User: What is the target?

Reply: It is an RNA-binding protein from a Flavobacteriaceae bacterium, possibly a single domain of it.

User: Here are the sequences.

Target: MRADLILWNLRYFKSRTLASQACKNGRIKVLGKSIKPSKEIFIGDKIFINKDQILKDITILKLPKNRIGAKIIDLYRKEEGVINKSNNINIKNISIKRTKGSGRPTKKERREIDKYSVK

Starting minibinder: SIEYLFDRLKYVVKQAYPLYSKEELREERLKYFRARSKDLGYEPTEEEIREYLSDFDFYFNYFKNQ

A model of the two together, with the target as the first chain:
Amino acid sequence: MRADLILWNLRYFKSRTLASQACKNGRIKVLGKSIKPSKEIFIGDKIFINKDQILKDITILKLPKNRIGAKIIDLYRKEEGVINKSNNINIKNISIKRTKGSGRPTKKERREIDKYSVK
Amino acid sequence: SIEYLFDRLKYVVKQAYPLYSKEELREERLKYFRARSKDLGYEPTEEEIREYLSDFDFYFNYFKNQ
Repeated sequence: MRADLILWNLRYFKSRTLASQACKNGRIKVLGKSIKPSKEIFIGDKIFINKDQILKDITILKLPKNRIGAKIIDLYRKEEGVINKSNNINIKNISIKRTKGSGRPTKKERREIDKYSVK
Repeated sequence: SIEYLFDRLKYVVKQAYPLYSKEELREERLKYFRARSKDLGYEPTEEEIREYLSDFDFYFNYFKNQ
């Protein structure tokens, strides 16, 4: 699904045209890079949004097929961090940080997880 | 780095497993892994794809069966 459509459907912009313009102006990033309005977005993507001096970092949980009502929007995305640059110095680190080893589970680590996850 | 894609997998599956069938989410995860690996300038090997989907299967079954 296109990035501009998702941003409009998730109510980050008042119109799809404004969402598309935000992409073109470099205010929307995935993997630290500005994206085109047409960039394909997947479930689990982390999207960085810079709007009106507010920096947001969101994770996509479900692909919105239409403009989503504000009451149910949390079913579609999770806001991981918010920084308001214009009002206060309230800096939340939006970057994804590795815990401990930062790598994927090895076969050995997976075996240990299985031991603890089974009754 | 590609390790980022692996590191996020558990979290994504935890959030999404109630919303999708295993097959639907698995297919979406494969497309994501290929597309975002390419964006990072890396073509994943067949082994890396198998490892990613194996980790997916493990996490999905884990959260589904809690």

Where is the site?

Reply: It lies mostly on target strands and loops, where hydrophobic Leu31, Phe42, Ile43 and Leu61 mix with charged Lys39, Asp45, Lys46 and Glu80. The binder meets it chiefly with helices 1 and 2. All structures and binding effects here are computed, not measured.

User: How does a binder with p.Glu48Asp and p.Ile49Val compare with the start?

Reply: It is predicted to bind more tightly, and becomes the working design. Both mutations shorten helix 3 side chains. Glu48 only grazes target Arg104, and Asp48, Ile49 and Val49 make no lasting contact. The pose shifts, but the contacts don't explain the gain.

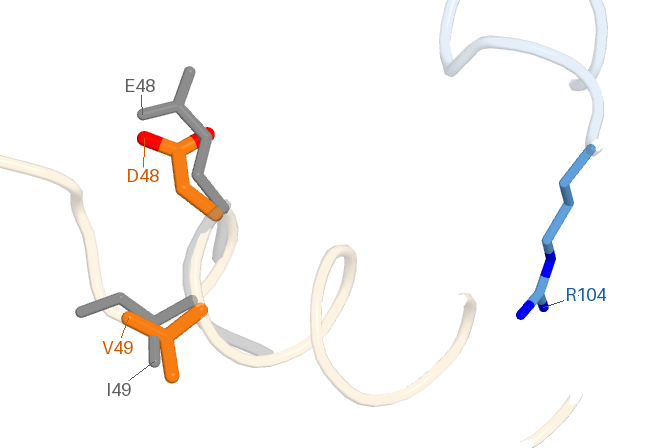
p.Glu48Asp and p.Ile49Val with target Arg104; close-ups show old side chains gray, new ones orange and target residues blue. Dashes in these pictures mark polar contacts in a single prediction; some don't hold up in repeat predictions, and the text doesn't count them.

User: What is the impact of p.Arg36His?

Reply: Strongly negative, most likely. Arg36, in helix 2, forms a salt bridge with target Asp45, hydrogen-bonds to the target's Glu40 backbone and lies against its Leu31 and Phe42. Histidine retains Leu31 and a hydrogen bond to Asp45, but is shorter and mostly uncharged, which probably costs it the rest. New contacts elsewhere don't compensate.

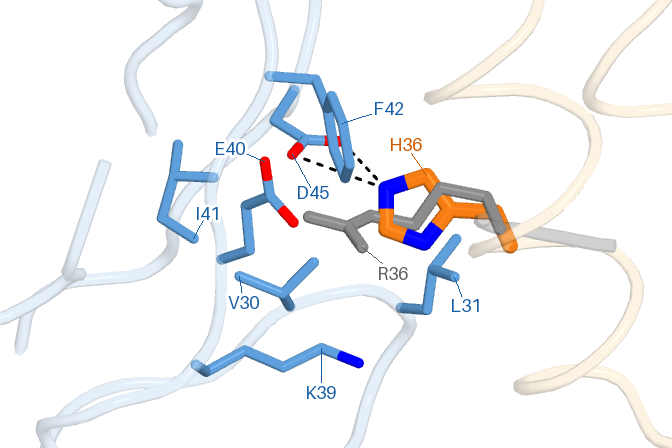
p.Arg36His with target Leu31, Glu40, Phe42 and Asp45.

User: What is your verdict on p.Phe58Arg?

Reply: Neutral; predicted binding is about flat, so the working design stays. In helix 3, Phe58 has no stable target contact, and arginine merely brushes target Ile113 in a shifted pose. Neither seems to contribute much.

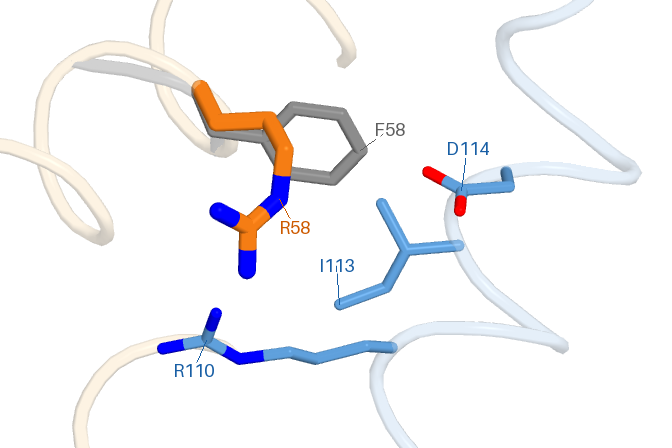
p.Phe58Arg with target Arg110, Ile113 and Asp114.

User: How does the design with p.Arg8Leu and p.Lys31Ile bind?

Reply: Much more weakly than the working design, by prediction. Arg8, in helix 1, hydrogen-bonds to target Thr59 and the Gly44 backbone, and lies along target Lys46 despite their like charges. Leucine's side chain cannot make those bonds and only skims target Ile96. In helix 2, Ile31 meets target Phe42 as Lys31 does, so position 8 is the likelier cause.

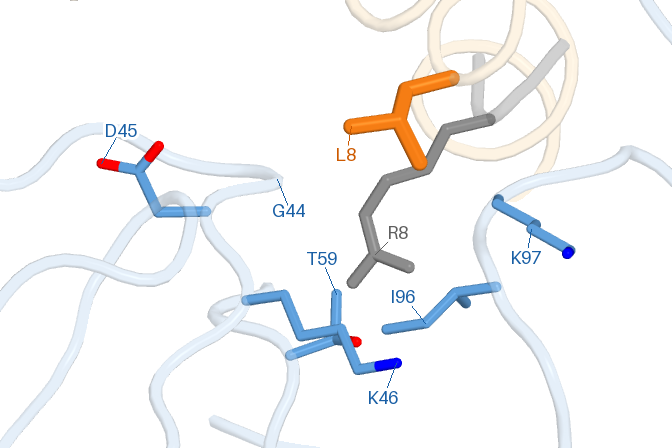
p.Arg8Leu with target Gly44, Lys46, Thr59 and Ile96.

User: What effect does p.Arg8Lys have?

Reply: Negligible, most likely, and it isn't kept. Lysine gives up target Thr59 and Lys46 but preserves the bond to the target's Gly44 backbone. A long, positive hydrogen-bond donor appears sufficient here.

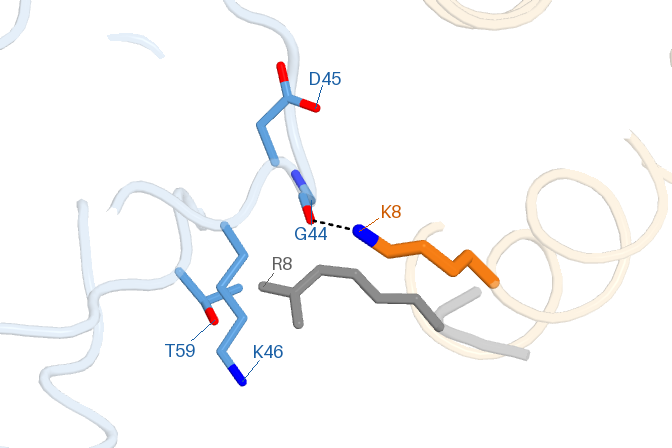
p.Arg8Lys with target Gly44, Lys46 and Thr59.

User: How would you judge p.Lys10Ala with p.Tyr52Phe?

Reply: Favourable; predicted binding rises, and this becomes the working design. Neither position, in helices 1 and 3 respectively, holds the target before or after. The pose shifts and binder Leu19 gains contact with target Lys62. The benefit may be indirect, and neither mutation can be credited alone.

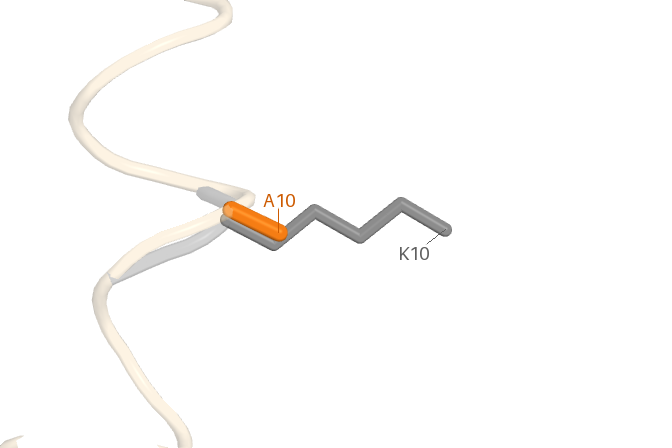
p.Lys10Ala, with no target residue close enough to draw.

User: How does the p.Leu19Lys variant compare?

Reply: It is expected to bind far more weakly. Leu19, at the end of helix 1, nestles against target Leu61 and Lys62, whereas lysine hardly reaches either. Binder Tyr20 also loses its bond to the Leu61 backbone. A positive charge probably suits neither the hydrophobic leucine nor the like-charged lysine.

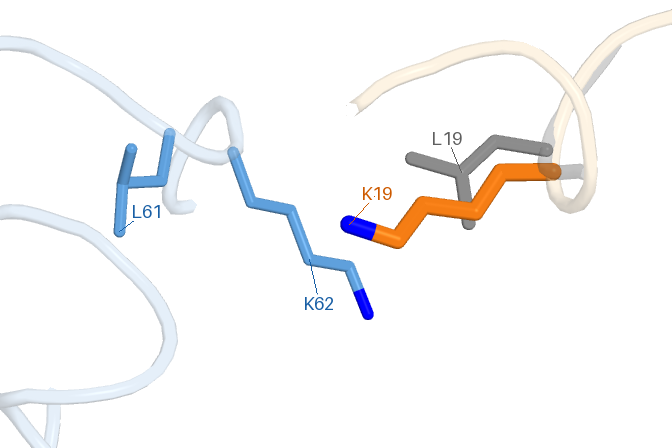
p.Leu19Lys with target Leu61 and Lys62.

User: What does p.Asp39Ala do to binding?

Reply: The predicted effect is strongly negative. Binder Asp39, in helix 2, forms a salt bridge with target Lys39, which alanine cannot do. The variant has no reliably modelled placement, so its contacts are unknown, but that charge pair may help anchor the binder.

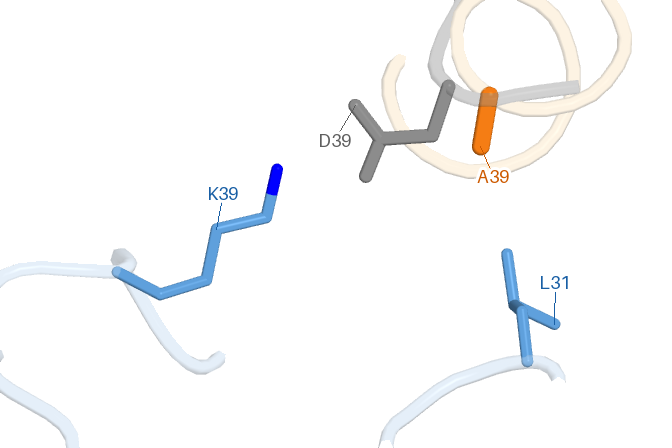
p.Asp39Ala laid onto the earlier pose, with target Leu31 and Lys39.

User: What is the verdict on p.Arg8Gln with p.Asp55Gly?

Reply: Very unfavourable; computed binding falls sharply. Glutamine, shorter and neutral, loses the bonds to target Gly44 and Thr59 and only grazes target Lys46. Asp55 has no lasting contact, and Gly55 just skims target Pro105, but glycine may loosen helix 3. Either mutation could contribute.

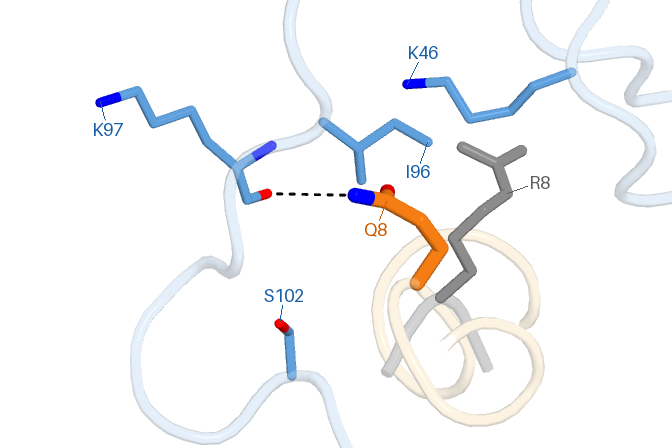
p.Arg8Gln with target Lys46, Ile96, Lys97 and Ser102.

User: How does a design with p.Arg8Trp and p.Glu28Gln bind?

Reply: More weakly than the working design, in the prediction. Tryptophan keeps the bond to the target's Gly44 backbone and rests against its Lys46 and Thr59, but loses the Thr59 hydrogen bond. In helix 2, Gln28 meets target Ile43 as Glu28 does. The results suggest positive charge matters at position 8, though each uncharged replacement comes with another mutation.

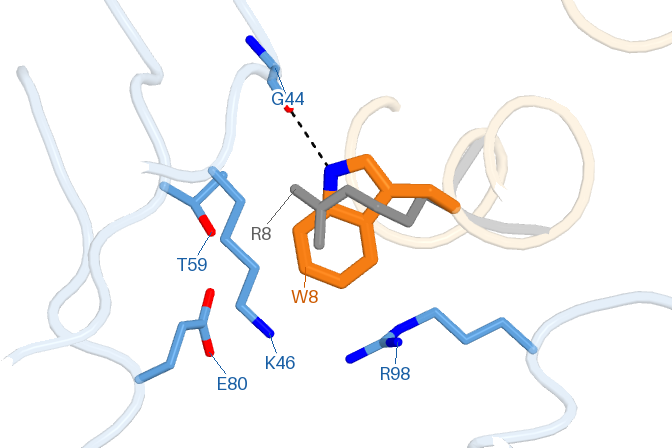
p.Arg8Trp with target Gly44, Lys46, Thr59 and Glu80.

User: What is the impact of p.Tyr11Ser with p.Tyr20Gln?

Reply: Very negative, most likely. Tyr11, in helix 1, lies against target Thr59 and Glu80 and hydrogen-bonds to the latter. Tyr20, in the following loop, covers target Ile43 and bonds to the target's Leu61 backbone. Neither smaller replacement holds any contact, so losing the rings plausibly explains the drop, though their shares can't be separated.

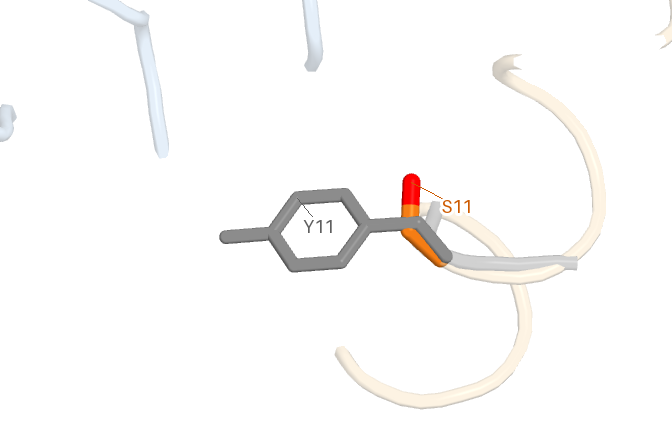
p.Tyr11Ser, with no target residue close enough to draw.

User: How do you rate p.Leu5Phe with p.Tyr42Gln?

Reply: Very unfavourable; predicted binding drops steeply. In helix 1, Phe5 sits against target Leu31, which Leu5 only brushes. Binder loop position 42 has no stable contact either way. The pose shifts and binder Leu19 loses target Lys62, but the contacts leave so large a loss unexplained.

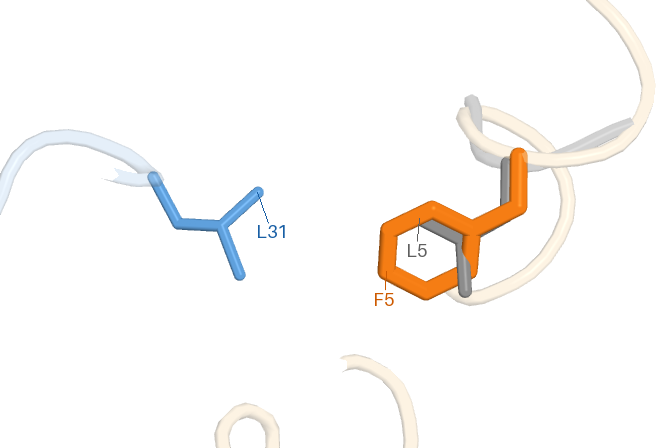
p.Leu5Phe with target Leu31.

User: How does the p.Tyr4Leu variant bind?

Reply: About as the working design does, by prediction, so it isn't adopted. Tyr4, in helix 1, leans on target Leu31, while leucine makes no persistent contact. That ring seems dispensable.

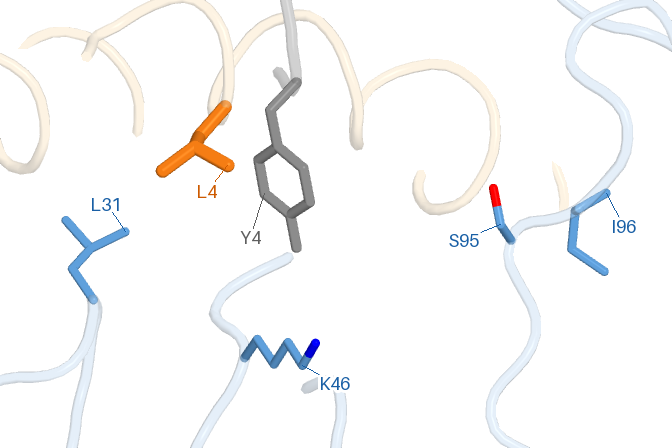
p.Tyr4Leu with target Leu31, Lys46, Ser95 and Ile96.

User: What is the effect of p.Arg29Leu?

Reply: Positive, most likely, and this becomes the working design. Arg29, in helix 2, hydrogen-bonds to the backbone of target Ile43; leucine instead makes hydrophobic contact with that residue. As the pose shifts, binder Tyr32 trades target Phe42 for Gly44, and binder Tyr11 loses target Thr59 and its bond to Glu80. Burying the isoleucine's nonpolar surface probably outweighs the lost bonds.

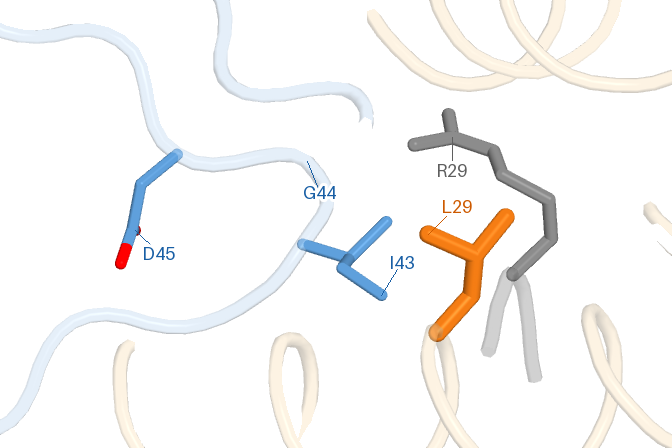
p.Arg29Leu with target Ile43, Gly44 and Asp45.

User: What is your verdict on p.Tyr11Trp with p.Glu47Asp?

Reply: Neutral; expected binding is roughly level, and neither is kept. Tryptophan extends Tyr11's contact with target Glu80 to Thr59 and Lys78, while position 47, in helix 3, stays off the target. A larger ring apparently fits without adding benefit.

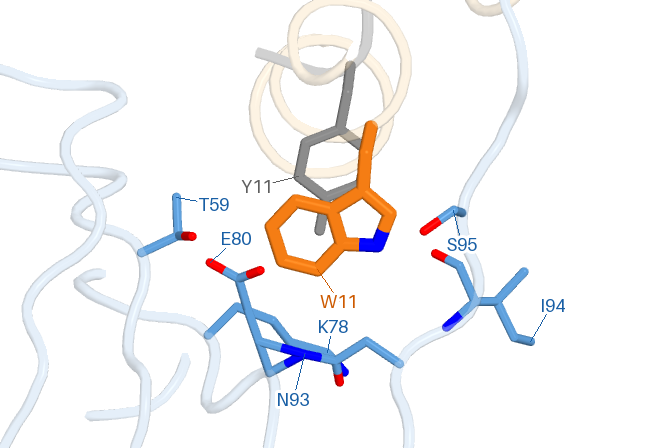
p.Tyr11Trp with target Thr59, Lys78 and Glu80.

User: How does the design with p.Asp7Glu and p.Asp55Val compare?

Reply: It is predicted to bind much like the working design, which stays. Both aspartates only graze the target. The longer Glu7, in helix 1, forms a salt bridge with target Arg98, and Val55 settles against target Pro105. This lysine- and arginine-rich stretch may be too flexible to reward added contacts.

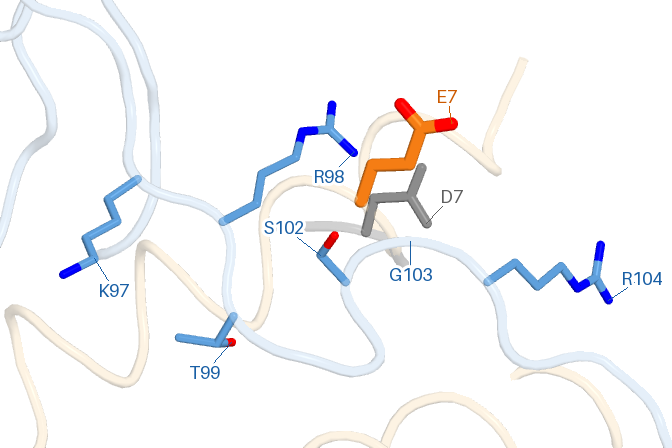
p.Asp7Glu with target Lys97, Arg98, Gly103 and Arg104.

User: What is the impact of p.Tyr20Ser with p.Ser21Pro?

Reply: Negligible, most likely, so neither is carried forward. Ser20 gives up target Ile43 and the Leu61 backbone bond, just brushing target Lys62, and neighbouring position 21 makes no stable contact either way. Binder Leu19 gains target Leu75, and binder Tyr32 regains target Phe42, which may compensate. Tyr20 thus looks replaceable here, hinting that Tyr11 matters more in the earlier double mutant.

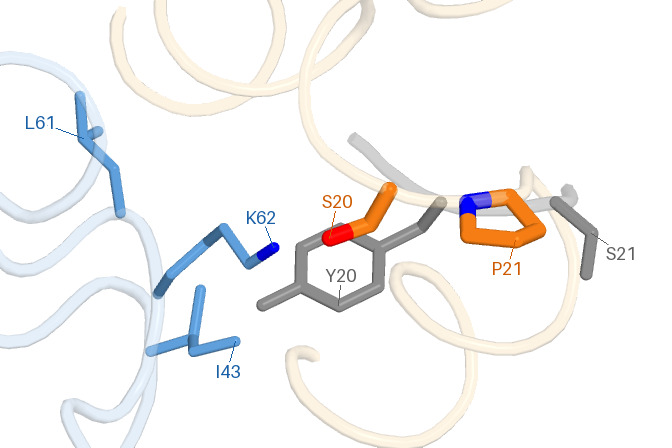
p.Tyr20Ser and p.Ser21Pro with target Ile43, Leu61 and Lys62.

User: How would you judge p.Phe58Tyr?

Reply: Neutral; modelled binding is about flat, and the working design stands. Unlike phenylalanine, tyrosine reaches target Ser102 and hydrogen-bonds to its backbone in a shifted pose. As with arginine, this position seems to matter little.

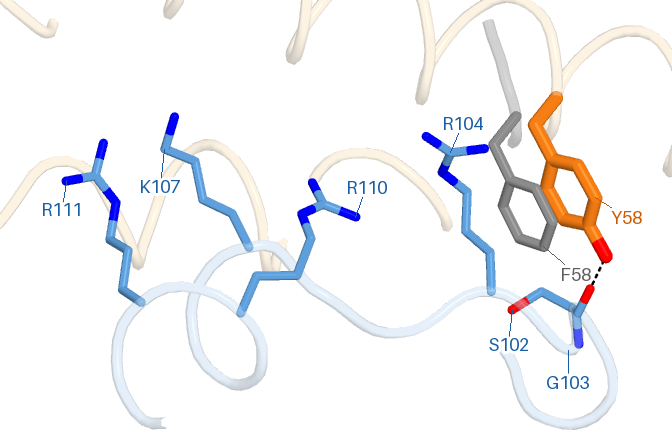
p.Phe58Tyr with target Ser102, Gly103 and Arg104.

User: Which design is best overall?

Reply: The one carrying p.Lys10Ala, p.Arg29Leu, p.Glu48Asp, p.Ile49Val and p.Tyr52Phe. It is predicted to bind far better than the start, with a confidently modelled interface.

Final sequence: SIEYLFDRLAYVVKQAYPLYSKEELREELLKYFRARSKDLGYEPTEEDVREFLSDFDFYFNYFKNQ

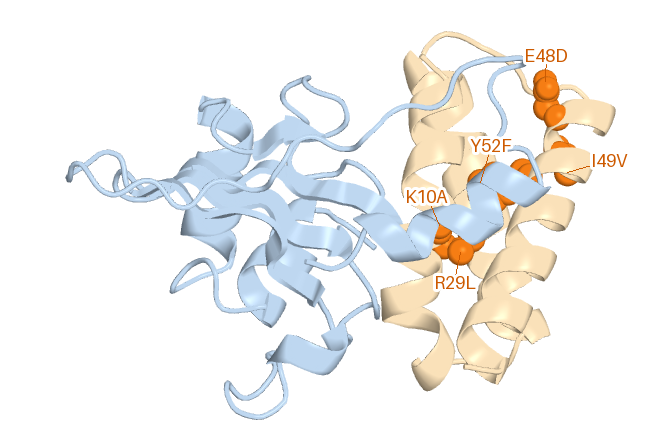
The final complex, with the target pale blue, the binder pale orange and side chains that differ from the start as orange spheres.

User: What does this target want from a binder?

Reply: The predictions favour an interface carried by helices 1 and 2, with a few charged anchors. These are Arg36 against target Asp45, Asp39 against target Lys39, and arginine or lysine at position 8, bonded to the target's Gly44 backbone. In the final model, Arg8 also forms a salt bridge with target Glu80.

Around them, the predictions favour leucine at 19 against target Leu61, leucine at 29 against target Ile43, and probably an aromatic ring at 11 beside target Glu80. Positions 4 and 58 are tolerant, and extra contacts with the target's Arg98 to Pro105 stretch bring no clear predicted gain.

Avoid histidine at 36, alanine at 39, lysine at 19 and, on less direct evidence, uncharged residues at 8. Positions away from the target deserve care too, since paired mutations there can move the pose and change predicted binding in either direction.